The target is an XRE family transcriptional regulator: MKFATWLRRKRESLSYTQAFVAKNLGVTRQAIVRWENANTRPNYEMLLRLLDFYGCSNDEILEFLNTIRI

The starting antibody Fv, numbered sequentially along each chain: VH: EVQLVESGAEVKKPGASVKVSCKASGYTFTGFPMTWVRQAPGQGLEWMGWIDARRRKINYAQRLQGRVTMTTDTSTSTAYMELRSLRSDDTAVYYCARQPLLVSSPDDGGTGPWGQGTLVTVSS VL: DIQMTQSPSSLSASVGDRVTITCRASQSVIIFLNWYQQKPGKAPKLLISAIPFLRSGVPSRFSGSGSGTDFTLTISSLQPDDFATYYCQQTVSSPYTFGQGTKLEIK

The two are predicted to dock like this:
């Protein structure tokens, strides 16, 4: 669950709701819920748009990607 | 429109310091790290470091550690790069560049944003 | 440090040619590879920040491919505006090193 847990924690650290994120990405709130519960994963383009929306630094993204591989 | 405007060209003697400014407009200044890159005449690009005002993080290229200081003034949306103990091989154009979005959008600065560059000449 | 090696260092080509520039990283940069175009006296222009996605305003004749350590920038039909120096850059590990550049000149 490292991928899903990271996504949820990042959203919460910004004080964003699932609905707010969904609106800005043009997806349903349920899509965000499924990603954060590890039911599905965003595709490559959507992941990049999400990381952009969260304002992630390259260091944060690298920590995240290293965590997934482990 | 996203813009980065740098301070004017400078001529310095060895041993002096230079502080280049980079004023940002058209976006939320604290939302993106600011990167500094330099280019000596006829040479390639050299990454110097970045500063992230929101996260209060700074990362300098190891070979410049101890001589470079990067700061921001969020009230004026301005980033600064100071290089101390200047040598003749510090002669270069100094660029600021905002960290780009991974997926481009019409209002994210497109192929930029980079500053126009600041020529710093170090000569005796 | 991750070393970025571009090939070739310089290249002569004619309008209409298909041009391929390669960039090799000394260790994996995953997807974090930028491509820049720079003309004399100007700041670099970012062409690609996440492969294969072009930046807004970049002509579709440019394309990027690769992952891990080996990356290419392709210009499908060279135009007069494309004669410039091209740089790759990794943004995975500090220092975020650039390749040495590839100068593309008119034959």
């Amino acid at each position: 669950m490292k991928f899903a847990t990271w996504l949820r924690r990042k959203r919460e650290s910004l004080s964003y709701t699932q609905a707010f994120v969904a609106k800005n990405l043009g997806v349903t709130r349920q899509a965000i819920v499924r990603w954060e519960n590890a039911n599905t994963r965003p595709n490559y383009e959507m992941l990049l748009r999400l990381l952009d929306f969260y304002g992630c630094s390259n260091d944060e993204i690298l920590e995240f990607l290293n965590t997934i591989r482990i | 429109e996203v813009q980065l405007v740098e301070s004017g060209a400078e001529v310095k003697k060895p041993g002096a310091s230079v502080k280049v400014s980079c004023k940002a407009s058209g976006y939320t200044f604290t939302g993106f790290p600011m990167t500094w890159v330099r280019q000596a005449p006829g040479q390639g690009l050299e990454w110097m470091g970045w500063i992230d005002a929101r996260r209060r993080k700074i990362n300098y290229a190891q070979r410049l550690q101890g001589r470079v200081t990067m700061t921001t003034d969020t009230s004026t949306s301005t980033a600064y790069m100071e290089l101390r103990s200047l040598r003749s091989d510090d002669t270069a154009v100094y660029y600021c560049a905002r960290q780009p979005l991974l997926v481009s959008s019409p209002d994210d600065g497109g192929t930029g944003p980079w500053g126009q560059g600041t020529l710093v000449t170090v000569s005796s | 440090d991750i070393q970025m090696t571009q090939s070739p260092s310089s290249l002569s080509a004619s309008v209409g040619d298909r041009v391929t520039i390669t960039c090799r990283a000394s260790q994996s940069v995953i997807i974090f590879l930028n491509w820049y175009q720079q003309k004399p006296g100007k700041a670099p222009k970012l062409l690609i920040s996440a492969i294969p996605f072009l930046r807004s305003g970049v002509p579709s004749r440019f394309s990027g491919s690769g992952s891990g350590t080996d990356f290419t920038l392709t210009i499908s039909s060279l135009q007069p505006d494309d004669f410039a120096t091209y740089y790759c850059q990794q943004t995975v590990s500090s220092p975020y090193t650039f390749g040495q550049g590839t100068k593309l000149e008119i034959k």

All structures and changes in binding described here are computational predictions, and none has been checked by measurement.

What do heavy G31A/L101K and light I30H/P95S do, when heavy Leu101 lies against target Asp52, light Ile30 meets target Leu65, and the other two lack steady contacts? The modelled interaction gets much stronger, so this variant becomes the incumbent, the base for further mutations. Heavy Lys101 stays against Asp52, light His30 meets target Leu62, and light Phe32 and Ile51 lose contacts with target Leu65 and Tyr44, respectively. A positive charge beside aspartate may help, but no single mutation can be credited.

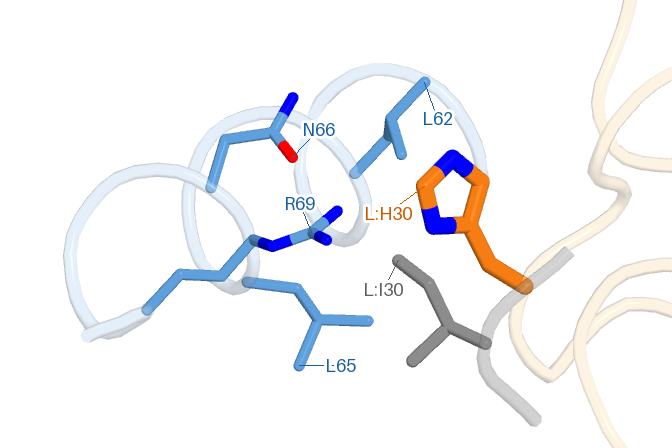
Light I30H near target Leu62 and Leu65, with the old side chain gray, the new one orange and target residues blue. Only one of the repeated predictions is pictured each time, with dashes for its possible hydrogen bonds; only those that persist from model to model count as bonds in the text.

Neither heavy Gly109 nor light Pro52 steadily touches the target, so what comes of heavy G109D and light P52E? This round strengthens the modelled interaction, and both mutations join the incumbent. Light Glu52 brushes target Tyr44, while heavy Leu102 gains target Ile61. That extra hydrophobic contact may contribute indirectly.

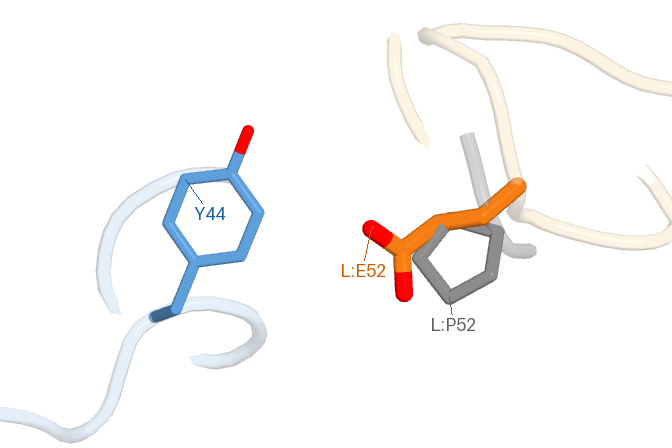
Light P52E beside target Tyr44.

Heavy Gln99 grazes target Asn58, light Thr91 hydrogen-bonds to it, heavy Lys101 meets target Asp52, and light Phe53 covers target Tyr44, Glu45 and Leu48. How do heavy Q99G/K101R and light F53H/T91H fare? The modelled interaction is much weaker, with no reliable placement of the binder. Disturbing both the aromatic contact and the hydrogen bonds could be responsible.

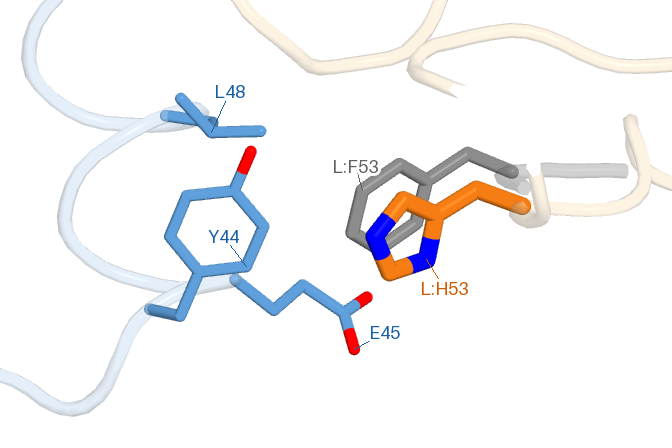
Light F53H overlaid on the incumbent's pose, with target Tyr44, Glu45 and Leu48.

What about heavy A31L and light I51T, at positions without steady target contacts? The modelled interaction weakens. Neither new residue engages the target, and light Ile31 gains target Leu48, so the contacts leave the loss unexplained.

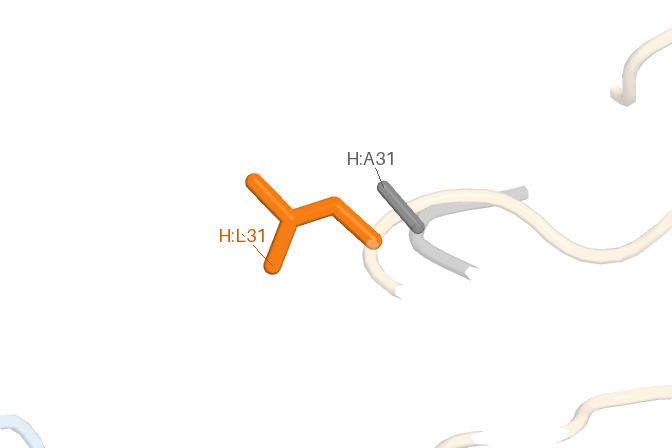
Heavy A31L, with no target residue close enough to draw.

Heavy Lys57 has no regular partner, while heavy Leu102 nestles against target Leu48, Asp52 and Ile61, its backbone hydrogen-bonding to Asp52. What follows from heavy K57V/L102I? A weaker modelled interaction results. Heavy Ile102 keeps those contacts and heavy Val103 gains target Glu45, but heavy Arg55 loses target Gly55 and Ser57, which may be the cost.

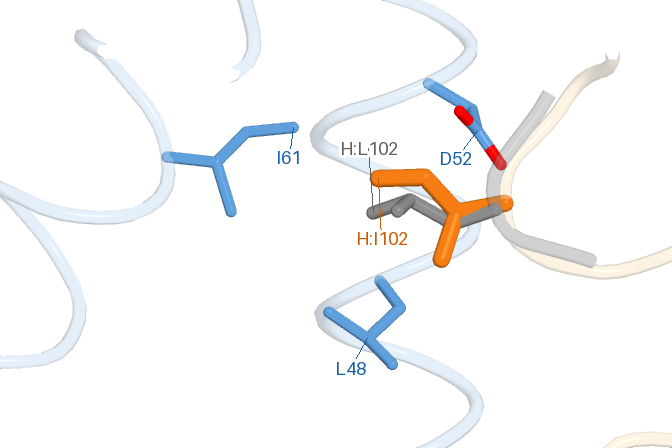
Heavy L102I among target Leu48, Asp52 and Ile61.

How does the incumbent respond to heavy F29L and light H30I/S94D/S95P, where only light His30 has a steady partner, target Leu62? Its modelled interaction gets weaker. Light Ile30 merely skims target Leu62 and Leu65. Heavy Arg54 and Arg55 gain salt bridges to target Glu60 and Asp59, respectively, but the latter arginine loses its hydrogen bond to target Gly55. The new bridges apparently cannot offset the losses.

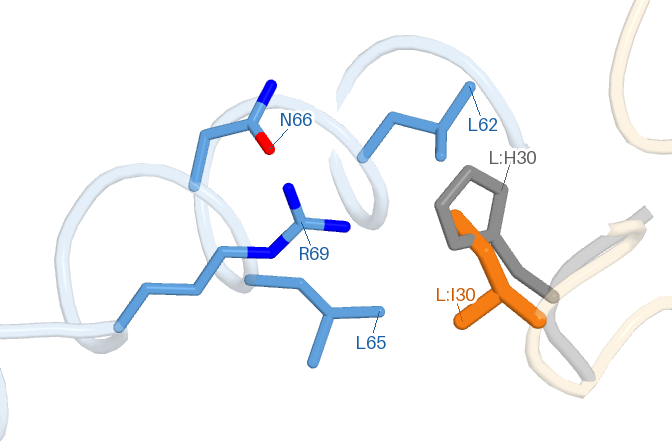
Light H30I near target Leu62 and Leu65.

Heavy Arg55 hydrogen-bonds to target Gly55, touches Ser57 and forms a salt bridge with Glu60. Heavy Lys101 meets target Asp52, heavy Ser104's backbone bonds to target Arg49, and heavy Pro106 is unengaged. What happens with heavy R55N/K101Y/S104D/P106I? The modelled interaction comes out weaker. Heavy Tyr101 and Asp104 preserve the old contacts, but heavy Asn55 holds none. Removing positive charges from beside acidic residues is a plausible cause.

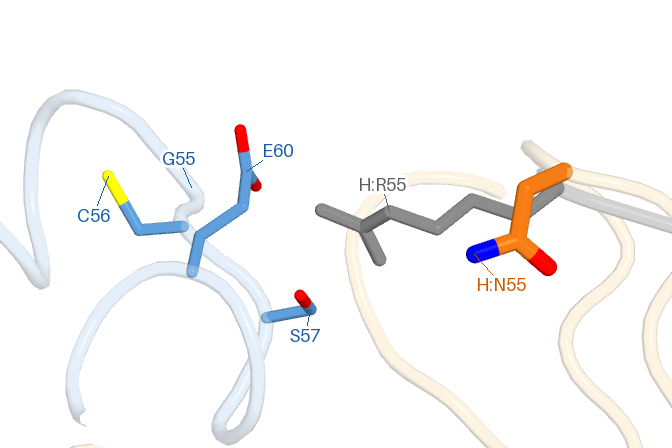
Heavy R55N with target Gly55, Ser57 and Glu60.

Heavy Leu102 sits against target Leu48, Asp52 and Ile61, light Phe53 covers the target's Tyr44 patch, light Glu52 brushes that tyrosine, and light Val92 grazes target Asp59 and Leu62. Where do heavy L102F and light E52D/F53W/V92T lead? They greatly weaken the modelled interaction, and the binder sits differently. Heavy Phe102 keeps its backbone bond but turns to target Gly55, light Thr92 makes backbone bonds with target Asn58 and Asp59, and light Asp52 and Trp53 lack steady partners. The larger rings may not fit the original arrangement.

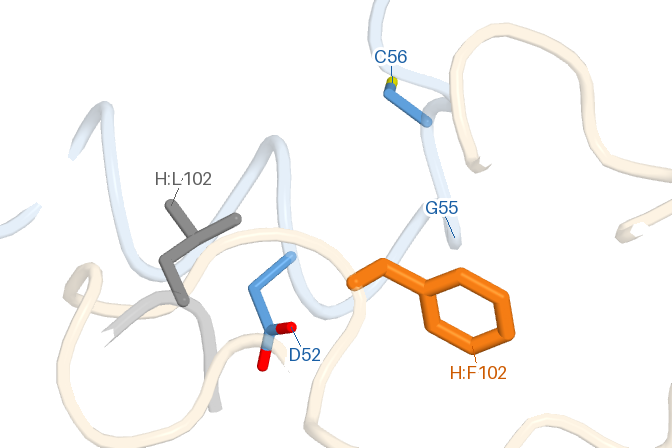
Heavy L102F with target Asp52, Gly55 and Cys56, the old binder overlaid on the new pose.

With heavy Lys101 against target Asp52 and light Phe53 over target Tyr44, Glu45 and Leu48, what do heavy K101R and light F53K bring? The modelled interaction becomes far weaker. The binder shifts, and heavy Arg101 and Arg55 form salt bridges with target Asp52, but light Lys53 finds no steady partner and the hydrogen bonds to target Gly55 disappear. Charge pairing seems a poor substitute for the phenyl ring's contacts.

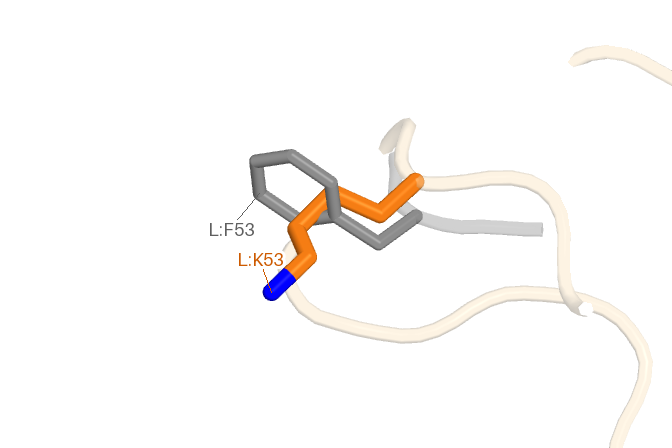
Light F53K, the old binder overlaid on the new pose, with no target residue close enough to draw.

Heavy Ser105 lacks a steady contact, and light Glu52 just reaches target Tyr44. What is the effect of heavy S105E and light E52Y? This pair weakens the modelled interaction. Heavy Glu105 grazes target Arg49 and light Tyr52 rests against Tyr44, added contacts that do not account for the decline.

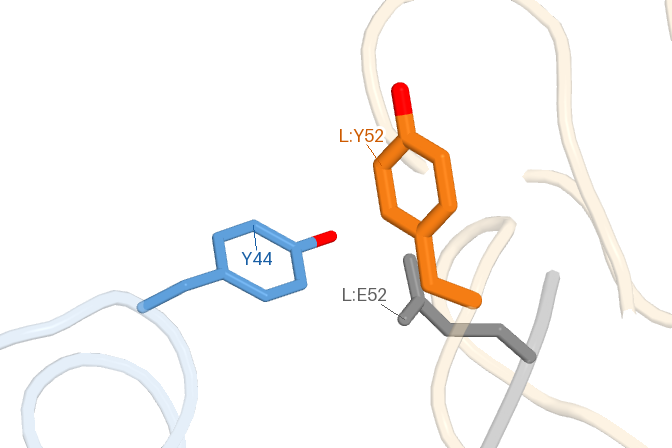
Light E52Y beside target Tyr44.

How does heavy K101L/L102F compare, given that both old residues meet target Asp52 and heavy Leu102 also reaches target Leu48 and Ile61? Its modelled interaction is much weaker. Both replacements keep the same partners, so contacts alone offer little explanation. The lost charge or the bulkier ring could be responsible.

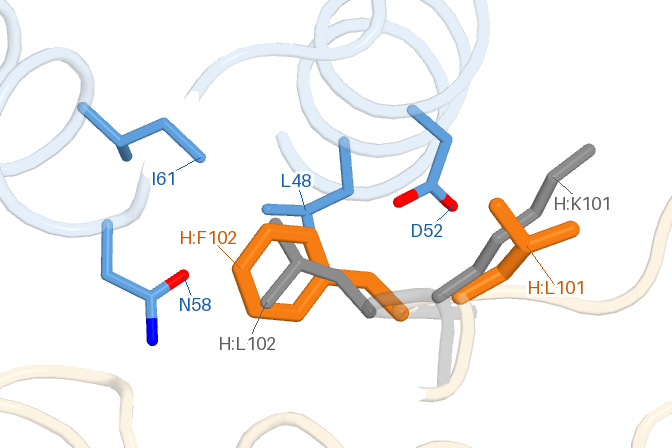
Heavy K101L/L102F with target Leu48, Asp52, Asn58 and Ile61.

Heavy Lys101 meets target Asp52, heavy Ser104 bonds to target Arg49, light Ile31 touches target Leu65, and light Phe32 spans target Asn58, Ile61 and Leu62. What do heavy K101L/S104D and light I31L/F32S yield? The modelled interaction weakens sharply, and the binder's position is uncertain. A small, polar serine probably cannot cover that largely hydrophobic surface, though the other mutations may contribute.

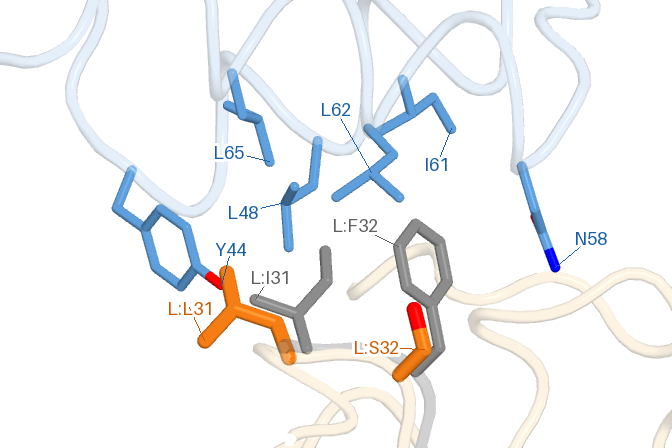
Light I31L/F32S overlaid on the incumbent's pose, near target Asn58, Ile61, Leu62 and Leu65.

Heavy Val103 lies against target Leu48 and Arg49 with a backbone bond to Asp52, and light Ala50 grazes the same leucine. What happens under heavy V103L and light A50V? The modelled interaction gets stronger, making this the incumbent. Heavy Leu103 retains those contacts, and light Val50 now rests firmly on target Leu48. Slightly larger aliphatic side chains probably fill the space around it better.

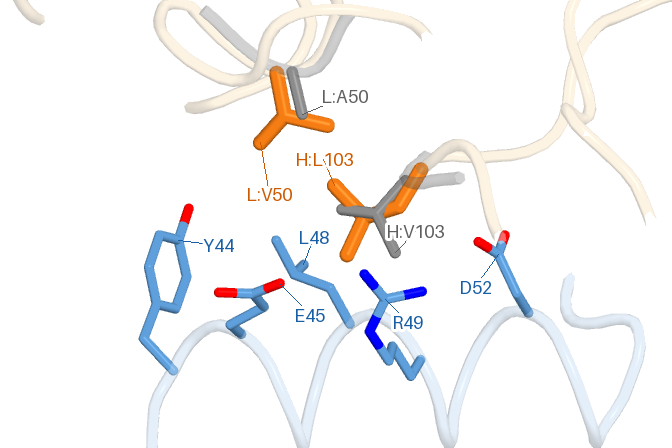
Heavy V103L and light A50V around target Leu48, Arg49 and Asp52.

Heavy Lys101 meets target Asp52, light Phe32 and Phe53 cover the target's Ile61 and Tyr44 patches, and light Tyr96 brushes target Asn58. How do heavy K101Y and light F32L/F53V/Y96S perform? A much weaker modelled interaction follows. Light Leu32 touches target Ile61 and Leu65, light Val53 loses contact, and light Thr91 stops hydrogen-bonding to Asn58. Heavy Arg55 also approaches the like-charged target Lys10. Shrinking the aromatic residues may unsettle the wider interface.

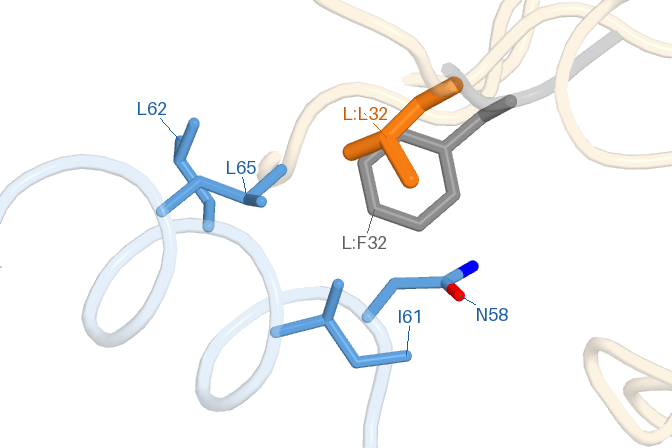
Light F32L with target Asn58, Ile61, Leu62 and Leu65.

With heavy Leu103 against target Leu48 and Arg49, and light Glu52 skimming target Tyr44, what do heavy L103F and light E52R do? They make the modelled interaction far weaker. Heavy Phe103 adds contact with target Asp52 and light Arg52 forms a salt bridge with target Glu45, but the binder shifts, parting heavy Leu102 from target Leu48 and light Ile31 from target Leu65. Either the ring or the new charge pair may displace it.

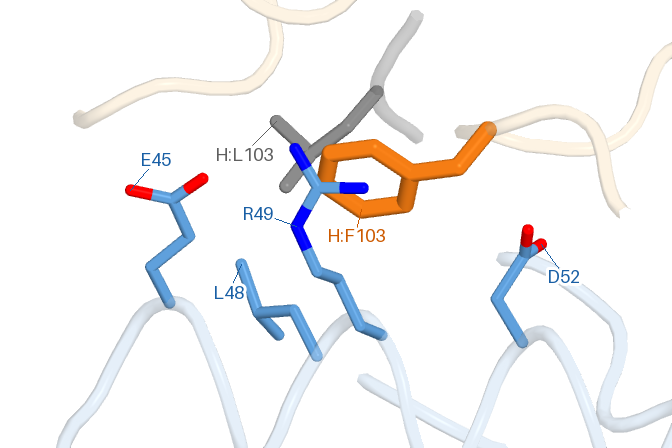
Heavy L103F with target Glu45, Leu48, Arg49 and Asp52.

What results from heavy K101Y/S105W and light F32N/F53Y, whose old residues respectively meet target Asp52, graze Arg49, and cover the Ile61 and Tyr44 patches? The modelled interaction is greatly weakened, and no dependable pose emerges. Polar asparagine facing hydrophobic residues is one suspect among several.

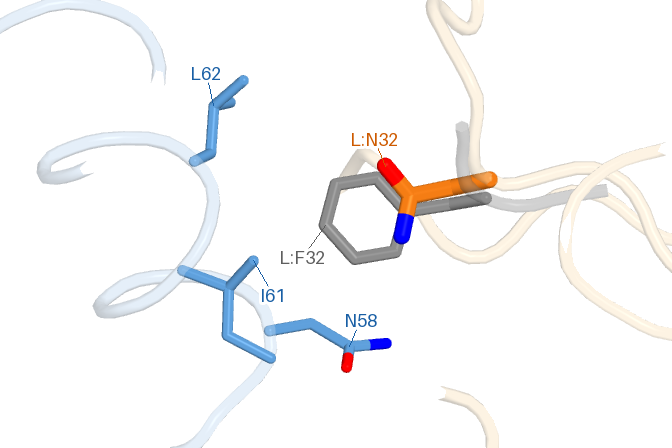
Light F32N overlaid on the incumbent's pose, with target Asn58, Ile61 and Leu62.

Heavy Leu103 rests on target Leu48 and Arg49, and light His30 on target Leu62. How do heavy L103E and light H30W turn out? Here the modelled interaction gets much weaker, and the binder cannot be placed reliably. A carboxylate near target Leu48 and Asp52 may be unfavorable, or tryptophan may be too large.

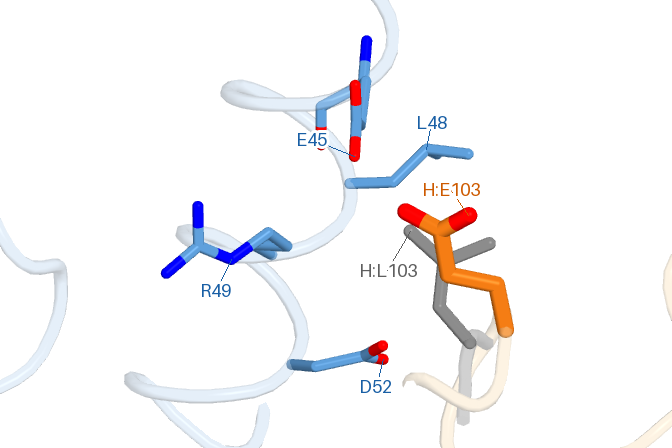
Heavy L103E near target Glu45, Leu48, Arg49 and Asp52.

The best design carries heavy G31A/L101K/V103L/G109D and light I30H/A50V/P52E/P95S. Its interface is predicted confidently, and its modelled interaction is much stronger than the starting design's.

Its sequence is: VH: EVQLVESGAEVKKPGASVKVSCKASGYTFTAFPMTWVRQAPGQGLEWMGWIDARRRKINYAQRLQGRVTMTTDTSTSTAYMELRSLRSDDTAVYYCARQPKLLSSPDDDGTGPWGQGTLVTVSS VL: DIQMTQSPSSLSASVGDRVTITCRASQSVHIFLNWYQQKPGKAPKLLISVIEFLRSGVPSRFSGSGSGTDFTLTISSLQPDDFATYYCQQTVSSSYTFGQGTKLEIK

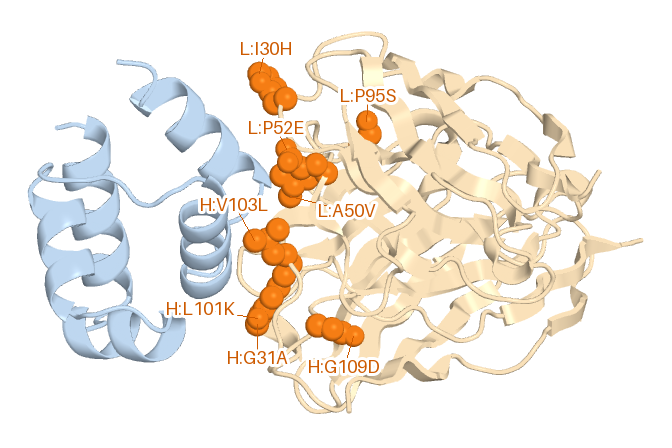
The final complex, with the target pale blue, the binder pale orange and side chains that differ from the start as orange spheres.

Most mutations were tested in groups, so preferences at single positions remain inferences. The predictions favor moderately sized aliphatic residues around target Leu48: leucine at heavy 102 and 103, whose backbones hydrogen-bond to target Asp52, and valine at light 50. They favor phenylalanine at light 53 over target Tyr44, Glu45 and Leu48, and at light 32 over target Ile61 and Leu62, with light His30 and Ile31 covering target Leu62 and Leu65.

For the polar contacts, they favor heavy Lys101 beside target Asp52, heavy Arg54 and Arg55 at the target's Gly55 backbone, the latter also pairing with Glu60, and light Thr91 hydrogen-bonding to target Asn58. They disfavor designs that put rings at heavy 102 or 103, put a charge at heavy 103, replace either light-chain phenylalanine at the interface, or gain salt bridges at the expense of the established fit.